Minibinder mutations against an NFACT RNA-binding domain-containing protein

Target, an NFACT RNA-binding domain-containing protein from Bacilli (possibly a single domain of it): MASDGKTIILVGRNNLQNDELTFKIAKKDELWFHAKDIPGSHVVITGNLNPSDEVKTDAAELAAYYSKARFSNLVQVDMIEAKKLNKPTGGKPGFVTYTGQKTLRVTPEEEKIKAMKLTD

Starting binder, 90 residues: QRFESRVKGLSPKAKRIYFEIEDEFNDLGDEIAEAGFWDLFEEVDDAFTDLMMEVEKKPKTDEIYEEAKKEAEKILKKFRKIFKEKLANQ

Computed backbone of the complex, before any changes:
């Protein structure tokens, strides 16, 4: 649950979940988040096609926290509509390509992230 | 439970077994990632992926998933040992 107390943000915990989240659960106009150019979870804001900047920041922090850059400051996180993602032929589960993304810079805060998990 | 595409068509028992396996792998992976061992985390994730993709090639029976659970426990035991060794060598 996001900081607005009502928006649901989904996070893949493994590559099979990332693949399902990205290509079967995410609706075409929903926003998808992933830490730029490093391994990490896929994150989707569900049920809110016009999320606030606060909710976008929440999703980006989750993507940064559940990535190889978990302990870094100012992690770059790509944000893009799910419809613009491509699954390469023969790619492993959870592998995607895309262009046209926006990039956010966030620092994940463990206590904020723990609070969002506890509302699940 | 929003991640149910891979359990579609399974009996309640087989579905429970799938999620038990997934939870164990995810929990171990989370511990490993929290300790900073990202390469080992990726190995654990790859092992779960490989195991379940092989299981999906077989009949969707309770017996197949019970067998998968036994294989998963062997794999998890191996990774827990590796993780403990890495922690000891910090």
């Amino acid at each position: 649950m996001a900081s607005d107390g009502k928006t649901i943000i989904l996070v893949g915990r493994n590559n099979l979940q990332n693949d399902e989240l990205t290509f079967k659960i995410a609706k075409k106009d929903e926003l998808w988040f992933h830490a730029k150019d490093i391994p990490g979870s896929h994150v989707v804001i569900t049920g809110n096609l016009n999320p606030s900047d606060e909710v976008k920041t929440d999703a980006a922090e989750l993507a940064a926290y559940y990535s190889k850059a978990r302990f870094s400051n100012l992690v770059q996180v790509d944000m893009i509509e799910a419809k613009k993602l491509n699954k390469p032929t023969g790619g492993k589960p959870g592998f995607v390509t895309y262009t046209g993304q926006k990039t956010l810079r966030v620092t994940p805060e463990e206590e904020k992230i723990k609070a969002m998990k506890l509302t699940d | 439970q929003r991640f149910e595409s891979r359990v579609k068509g399974l009996s309640p028992k087989a579905k429970r077994i799938y999620f038990e396996i997934e939870d164990e792998f995810n929990d171990l992976g989370d511990e490993i990632a929290e300790a900073g061992f990202w390469d080992l985390f990726e190995e654990v994730d790859d092992a779960f992926t490989d195991l379940m993709m092989e299981v999906e090639k077989k009949p969707k029976t309770d017996e197949i998933y019970e067998e998968a659970k036994k294989e998963a426990e062997k794999i998890l035991k191996k990774f827990r040992k590796i993780f403990k060794e890495k922690l000891a060598n910090q």

The site on the target took in a loop at Arg13 and Asn14, the helix running from Asn15 to Ile25, and further loops at Pro39, Tyr66 to Phe71, and Pro93. The starting binder met it with an N-terminal loop and two helices. All mutations below were made in the binder. Structures and effects alike came from comparing predicted complexes, with nothing measured.

1. On a quick pass, D30L was predicted to be binding-neutral. Asp30, in the binder's first helix, had only grazed the target's Arg13 and Arg70, and leucine did the same. The aspartate's charge was apparently doing little there, and the starting design remained the running best.

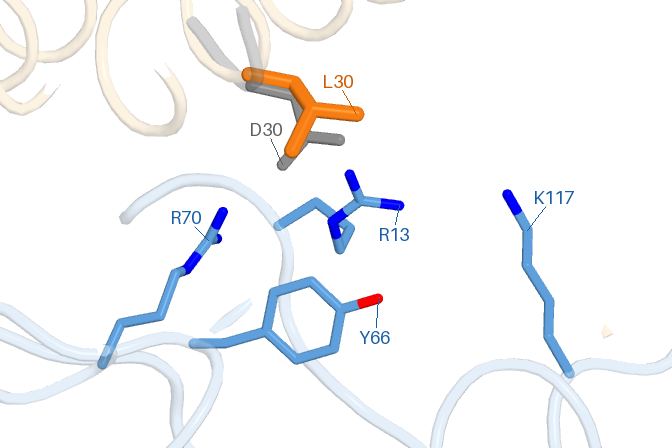
D30L near the target's Arg13 and Arg70, with the old side chain in gray, the new one in orange and target residues in blue. In every panel, a dashed line is a polar contact in that particular model; the description keeps to bonds found in a majority of the models.

2. With R6T and E42Y applied together, binding was predicted to go down sharply. The binder's loop residue Arg6 had rested on the target's Leu16, and Glu42, in its second helix, on the target's Pro39. The mutant could not be placed reliably on the target, so its contacts were unknown and neither mutation could be singled out. Both were dropped.

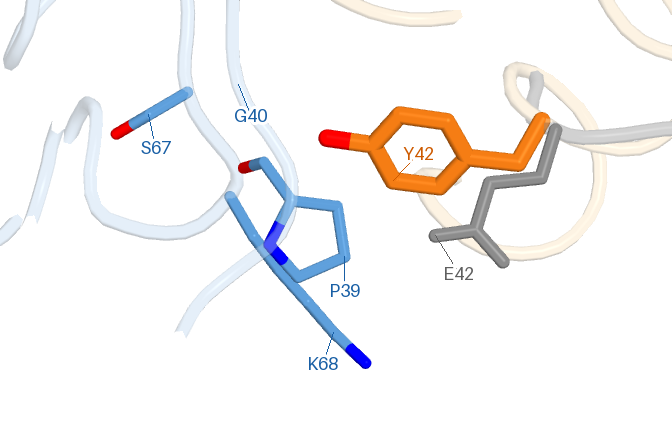
E42Y with the target's Pro39, Gly40, Ser67 and Lys68.

3. In silico, the E34D mutant's affinity was on par with the running best. Glu34, in the binder's first helix, had sat near the like charge of the target's Glu110, whereas the shorter aspartate formed a salt bridge with the target's Arg70. The exchange looked favorable, and the contacts did not explain the flat result. Glu34 stayed.

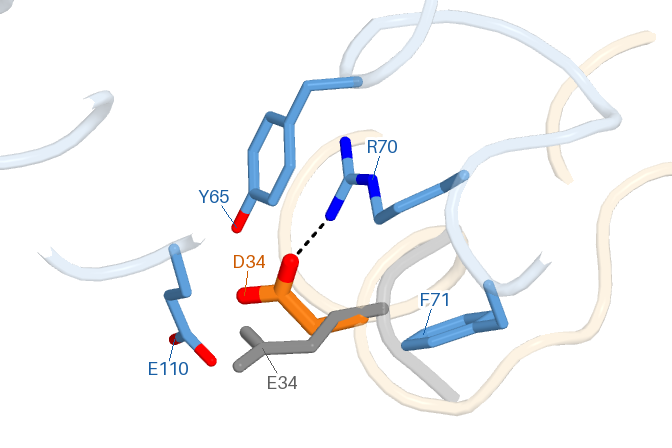
E34D with the target's Tyr65, Arg70, Phe71 and Glu110.

4. D30E seemed to help binding in the prediction. Where Asp30 had only brushed the target's arginines, glutamate made a salt bridge with Arg70, probably because its extra methylene brought the carboxylate within reach. The binder's Asn26 also gained a backbone hydrogen bond with the target's Arg13. This mutant became the running best.

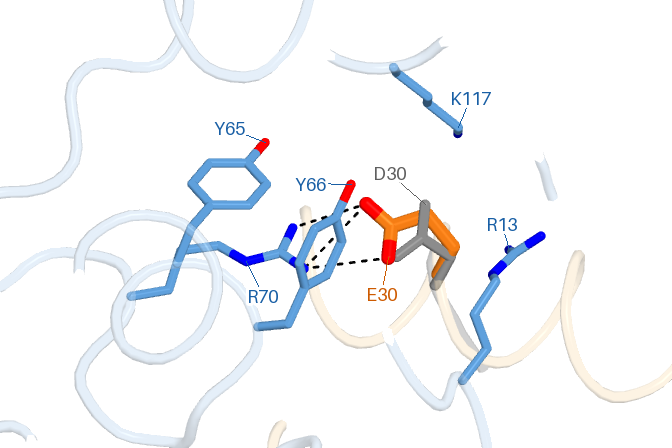
D30E with the target's Arg13, Tyr65, Tyr66 and Arg70.

5. When F48V was applied, predicted binding went down steeply. Phe48, in the binder's second helix, had lain against the target's Asn14 and Leu16, while valine scarcely reached Leu16. The binder's Glu22 also lost its hydrogen bond to the target's Asn14, and its Asn26 lost hold of Arg13. The ring probably both filled space and steadied the nearby polar contacts, and it was retained.

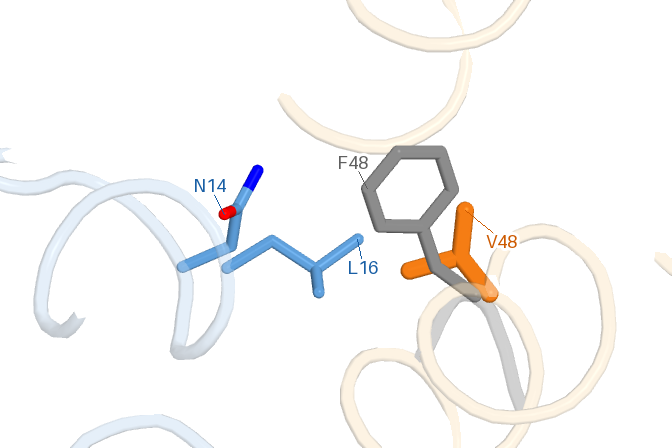
F48V with the target's Asn14 and Leu16.

6. The R6A mutant's computed affinity declined relative to the running best. In that design the binder's Arg6 lay along the target's Leu16 and paired with its Asp19, but alanine made no lasting contact. The target's Arg13 also traded the binder's Asn26 and Asp27 for a salt bridge with Glu30. Arginine's length and charge may both have mattered, and it stayed.

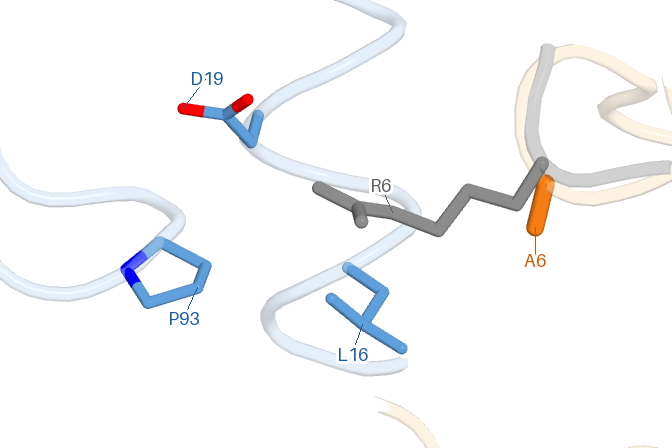
R6A with the target's Leu16, Asp19 and Pro93.

7. A quick prediction for D39E came out binding-neutral. Asp39, in the binder's second helix, had been in marginal contact with the target's Lys68, and glutamate found no steady partner. There was apparently little to lose in this design, and the running best was unchanged.

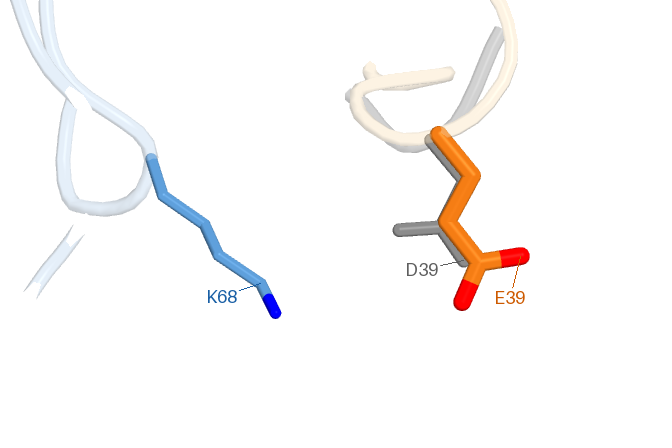
D39E with the target's Lys68.

8. With E4A in the binder, binding was expected to stay flat. The binder's loop residue Glu4 had hydrogen-bonded to the target's Glu20 through its backbone, and alanine did likewise. A main-chain bond needs no particular side chain, which likely explained the tolerance. The mutation was not carried forward.

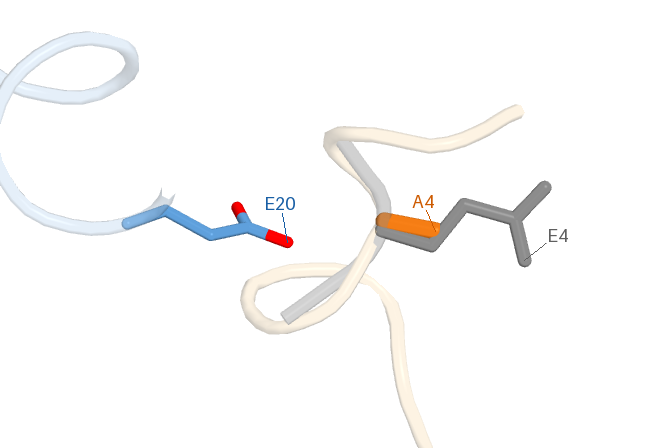
E4A with the target's Glu20.

9. In silico, the Y18D mutant's affinity fell below the running best. Tyr18, in the binder's first helix, had only skimmed the target's Leu16, and aspartate made no stable contact. However, the binder's Arg6 came away from the target's Leu16 and Asp19, and its Asn26 lost the backbone bond with Arg13. The tyrosine may have worked indirectly by supporting the binder's loop, and it was kept.

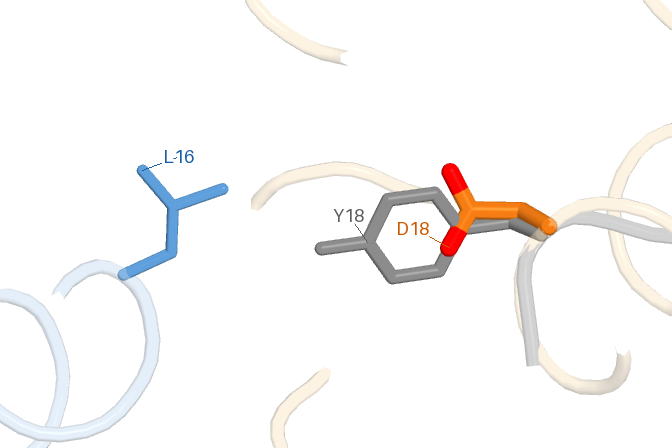
Y18D with the target's Leu16.

10. F3E seemed to hurt modelled binding. Phe3, in the binder's loop, had nestled among the target's Gln17, Glu20, Leu21 and Ile25, and also touched Asp120. Glutamate merely grazed Glu20, and the binder's Glu4 lost its backbone bond to that residue, though it now leaned against it. A carboxylate was probably ill suited to a partly hydrophobic patch beside another acid. Phe3 stayed.

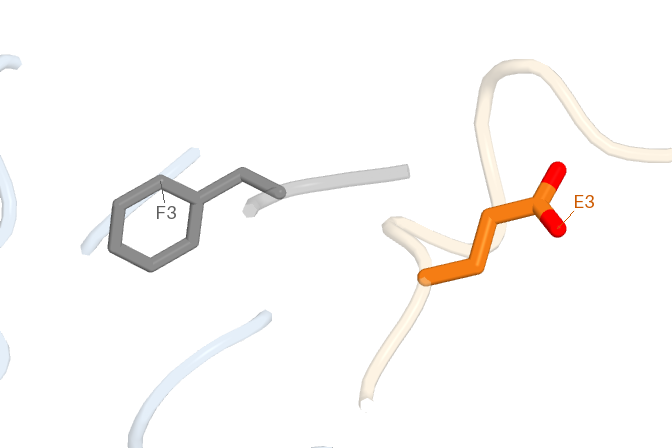
F3E, with the old binder laid onto the new pose and no target residue close enough to be drawn.

11. Applying N26Y was predicted to bring binding down. Asn26, in the binder's first helix, had hydrogen-bonded with the target's Arg13 and Asn14, whereas tyrosine only lay against Arg13. That arginine switched its salt bridge from the binder's Asp27 to Asp23, and the binder's Glu22 stopped resting on the target's Gln17. The small amide seemed to suit this polar loop better than a bulky ring, and it was retained.

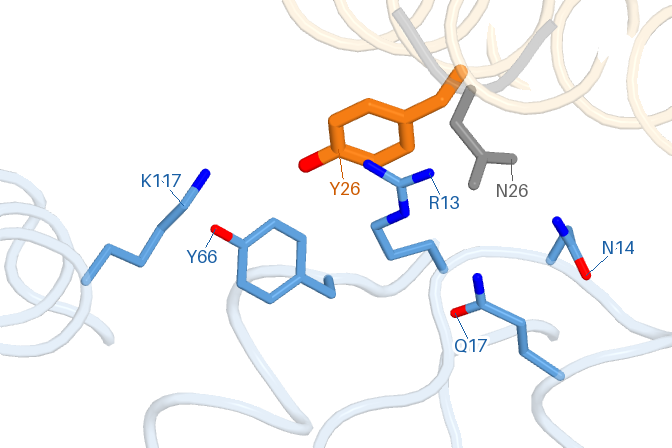
N26Y with the target's Arg13, Asn14 and Gln17.

12. The D45N mutant's predicted affinity declined against the running best. Asp45, in the binder's second helix, had touched the target's Asn14 and Asn15 and hydrogen-bonded to both the backbone and side chain of Asn15. Asparagine kept those bonds but fitted less closely against Asn15. Charge may have been the difference, since a carboxylate is the stronger acceptor and suits the start of a helix, where Asn15 sat. Asp45 stayed.

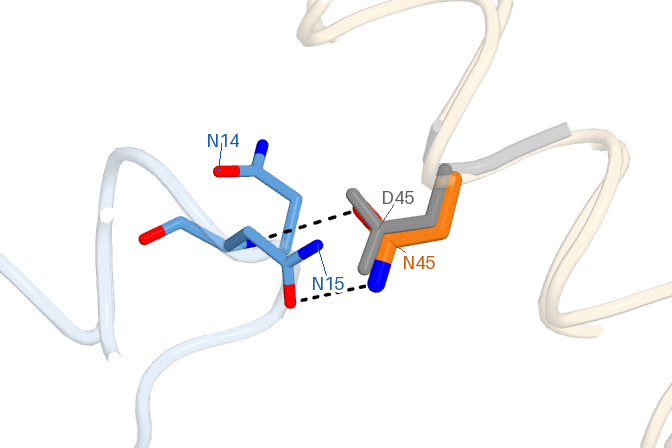
D45N with the target's Asn14 and Asn15.

13. On a quick pass, F41R with M53L was predicted to help binding. Both lay in the binder's second helix. Phe41 had hardly met the target's Arg13, but arginine hydrogen-bonded to its backbone, while Leu53 rested on the target's Pro93 as methionine had. The binder's Trp38 gained contact with the target's Tyr66, and its Asp39 paired with Lys68, although the binder's Arg6 salt bridge and Asn26 backbone bond were lost. Neither mutation was tested alone, so the credit went to the pair, which joined D30E in the new running best.

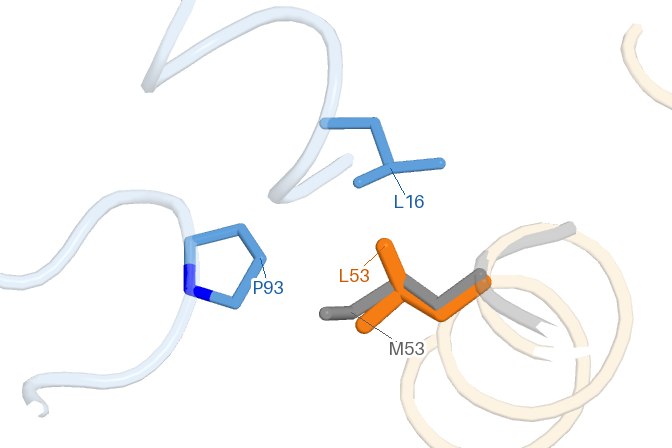
M53L with the target's Leu16 and Pro93.

14. With W38N and D45Y applied, binding was computed to drop heavily. Trp38, in the binder's second helix, had spread across the target's Pro39, Tyr66, Ser67 and Lys68, while asparagine held only Lys68, by contact and a backbone hydrogen bond. Tyr45 gave up the bonds to the target's Asn15 and just grazed Arg13. The binder's Arg41 also lost its hydrogen bond, though its Arg6 regained the target's Asp19. Losing either the broad ring or the carboxylate could have been costly, and neither mutation was kept.

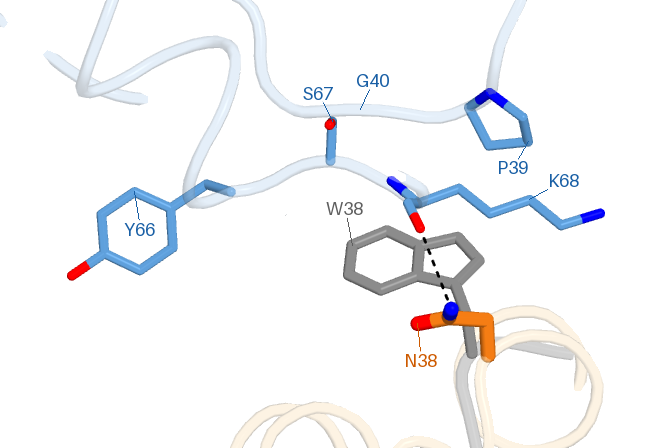
W38N with the target's Pro39, Tyr66, Ser67 and Lys68.

15. In silico, the affinity of the E30S and T49S double mutant was lower than that of the running best. Ser30 replaced the salt bridge to the target's Arg70 with a hydrogen bond to Arg13. In the binder's second helix, Ser49 lacked threonine's methyl and kept the target's Leu16 but not Pro93. The binder's Leu53 picked up Leu16, and its Glu34 again neared the target's Glu110. Either shortened side chain might have been responsible, and both were discarded.

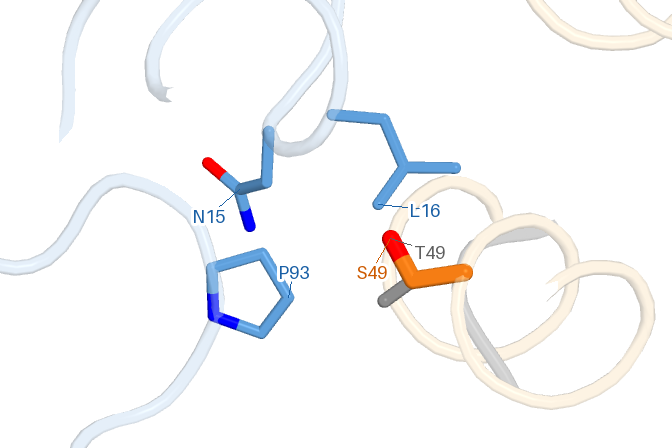
T49S with the target's Asn15, Leu16 and Pro93.

16. F3S with E30Q seemed to hurt predicted binding badly. Ser3 left the patch around the target's Leu21 and Ile25, keeping only a faint touch on Glu20. Gln30 had glutamate's length without its charge and made no salt bridge to the target's Arg70. Gains elsewhere, including a backbone bond from the binder's Gln1 to the target's Gln17, evidently did not compensate. The two effects could not be separated, and the running best stood.

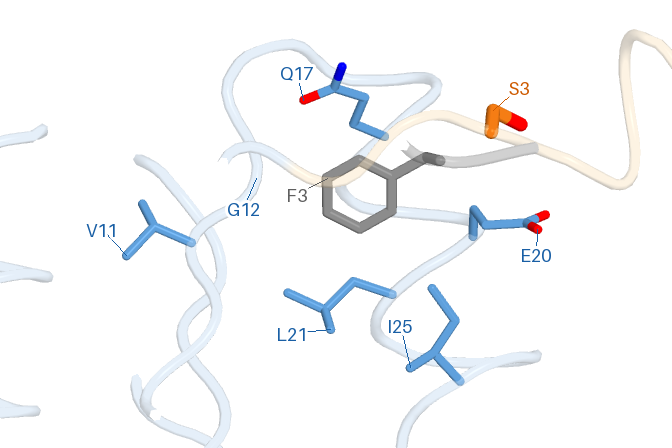
F3S with the target's Gln17, Glu20, Leu21 and Ile25.

17. When E30D was applied, binding was predicted to go down. Back at its starting length, the binder's acid paired with the target's Arg13 instead of Arg70. With the charge unchanged, this suggested that reaching Arg70 was what counted at this position. Glu30 stayed.

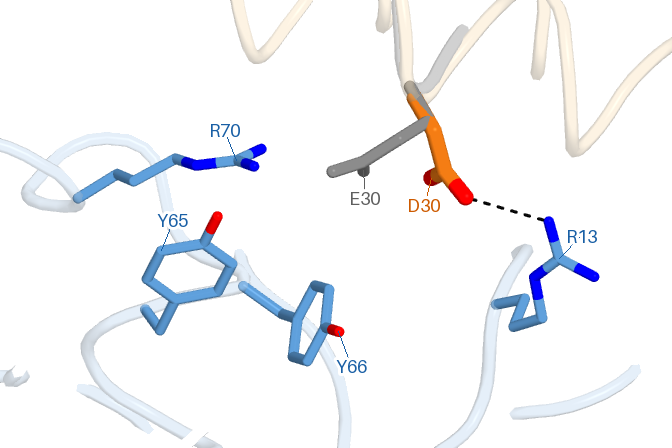
E30D with the target's Arg13, Tyr65, Tyr66 and Arg70.

18. The modelled affinity of E30D combined with D39E declined relative to the running best. Asp30 again traded the target's Arg70 for Arg13. Glu39 lost the salt bridge that Asp39 had by then formed with the target's Lys68, and the binder's Trp38 slipped off the target's Tyr66. Since E30D alone had been predicted to weaken binding, any added cost of D39E was unclear. Neither was kept.

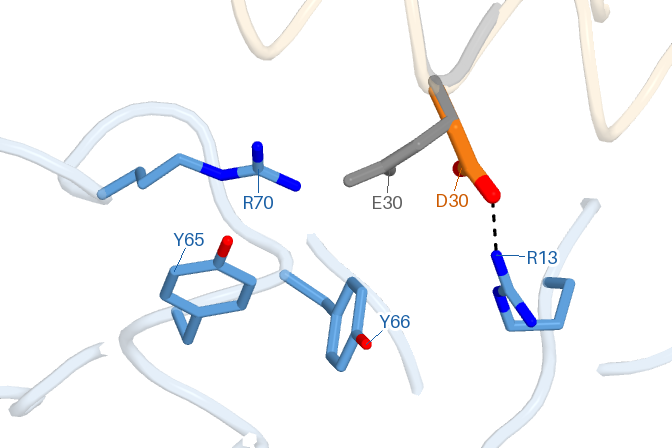
E30D, from the double mutant, with the target's Arg13 and Arg70.

19. A quick pass on R6I predicted serious harm to binding. Isoleucine lay against the target's Leu16 just as the binder's Arg6 had, and the only contact lost was between the binder's Glu42 and the target's Pro39. Arg6 had no salt bridge to lose in this running best, so the contacts did not account for so large a fall. The mutation was dropped.

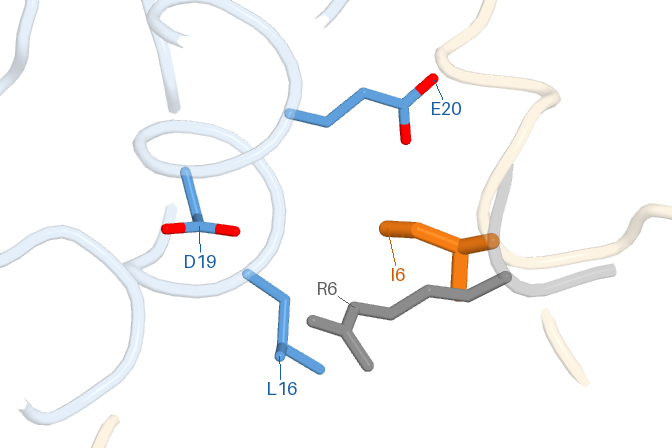
R6I with the target's Leu16, Asp19 and Glu20.

The best design overall was mutant 13, carrying D30E, F41R and M53L. Its interface was modelled with confidence, and it was predicted to bind far better than the starting design.

Final binder: QRFESRVKGLSPKAKRIYFEIEDEFNDLGEEIAEAGFWDLREEVDDAFTDLMLEVEKKPKTDEIYEEAKKEAEKILKKFRKIFKEKLANQ

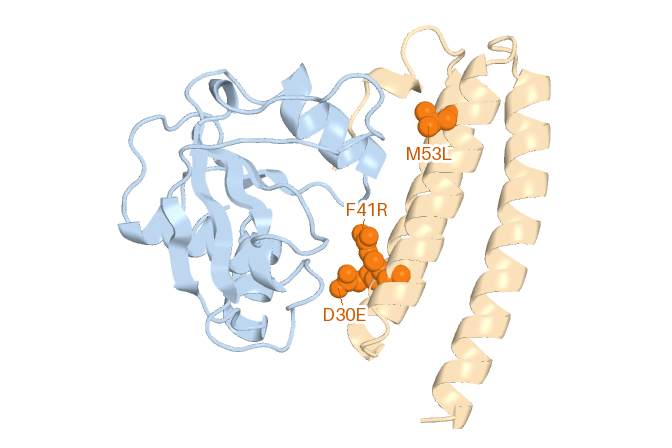
The whole final complex, with the target in pale blue, the binder in pale orange and the side chains that differ from the start as orange spheres.

The predictions favored a binder that set large aromatic side chains on the target, with Phe48 against Asn14 and Leu16, and Phe3 against the patch at Leu21 and Ile25. The binder's Trp38 covered the target's Pro39 and Tyr66 to Lys68, though it was only changed as part of a pair. Thr49, Met52 and Leu53 completed the binder's cover of the target's Leu16 and Pro93.

Among the binder's polar positions, the predictions favored an acid at 30 long enough to reach the target's Arg70, aspartate at 45 for the target's Asn15, and a small amide at 26 for its Arg13 and Asn14. They also favored keeping the binder's Arg6 and Tyr18, for less evident reasons, and taking Arg41 and Leu53 together. The changes they disfavored were shrinking or charging the aromatics at 3, 18 and 48, shortening Glu30, neutralizing Asp45, putting a ring at 26 and replacing Arg6. Alanine at 4 and aspartate at 34 were tolerated, and the latter showed that a new salt bridge did not always improve predicted binding.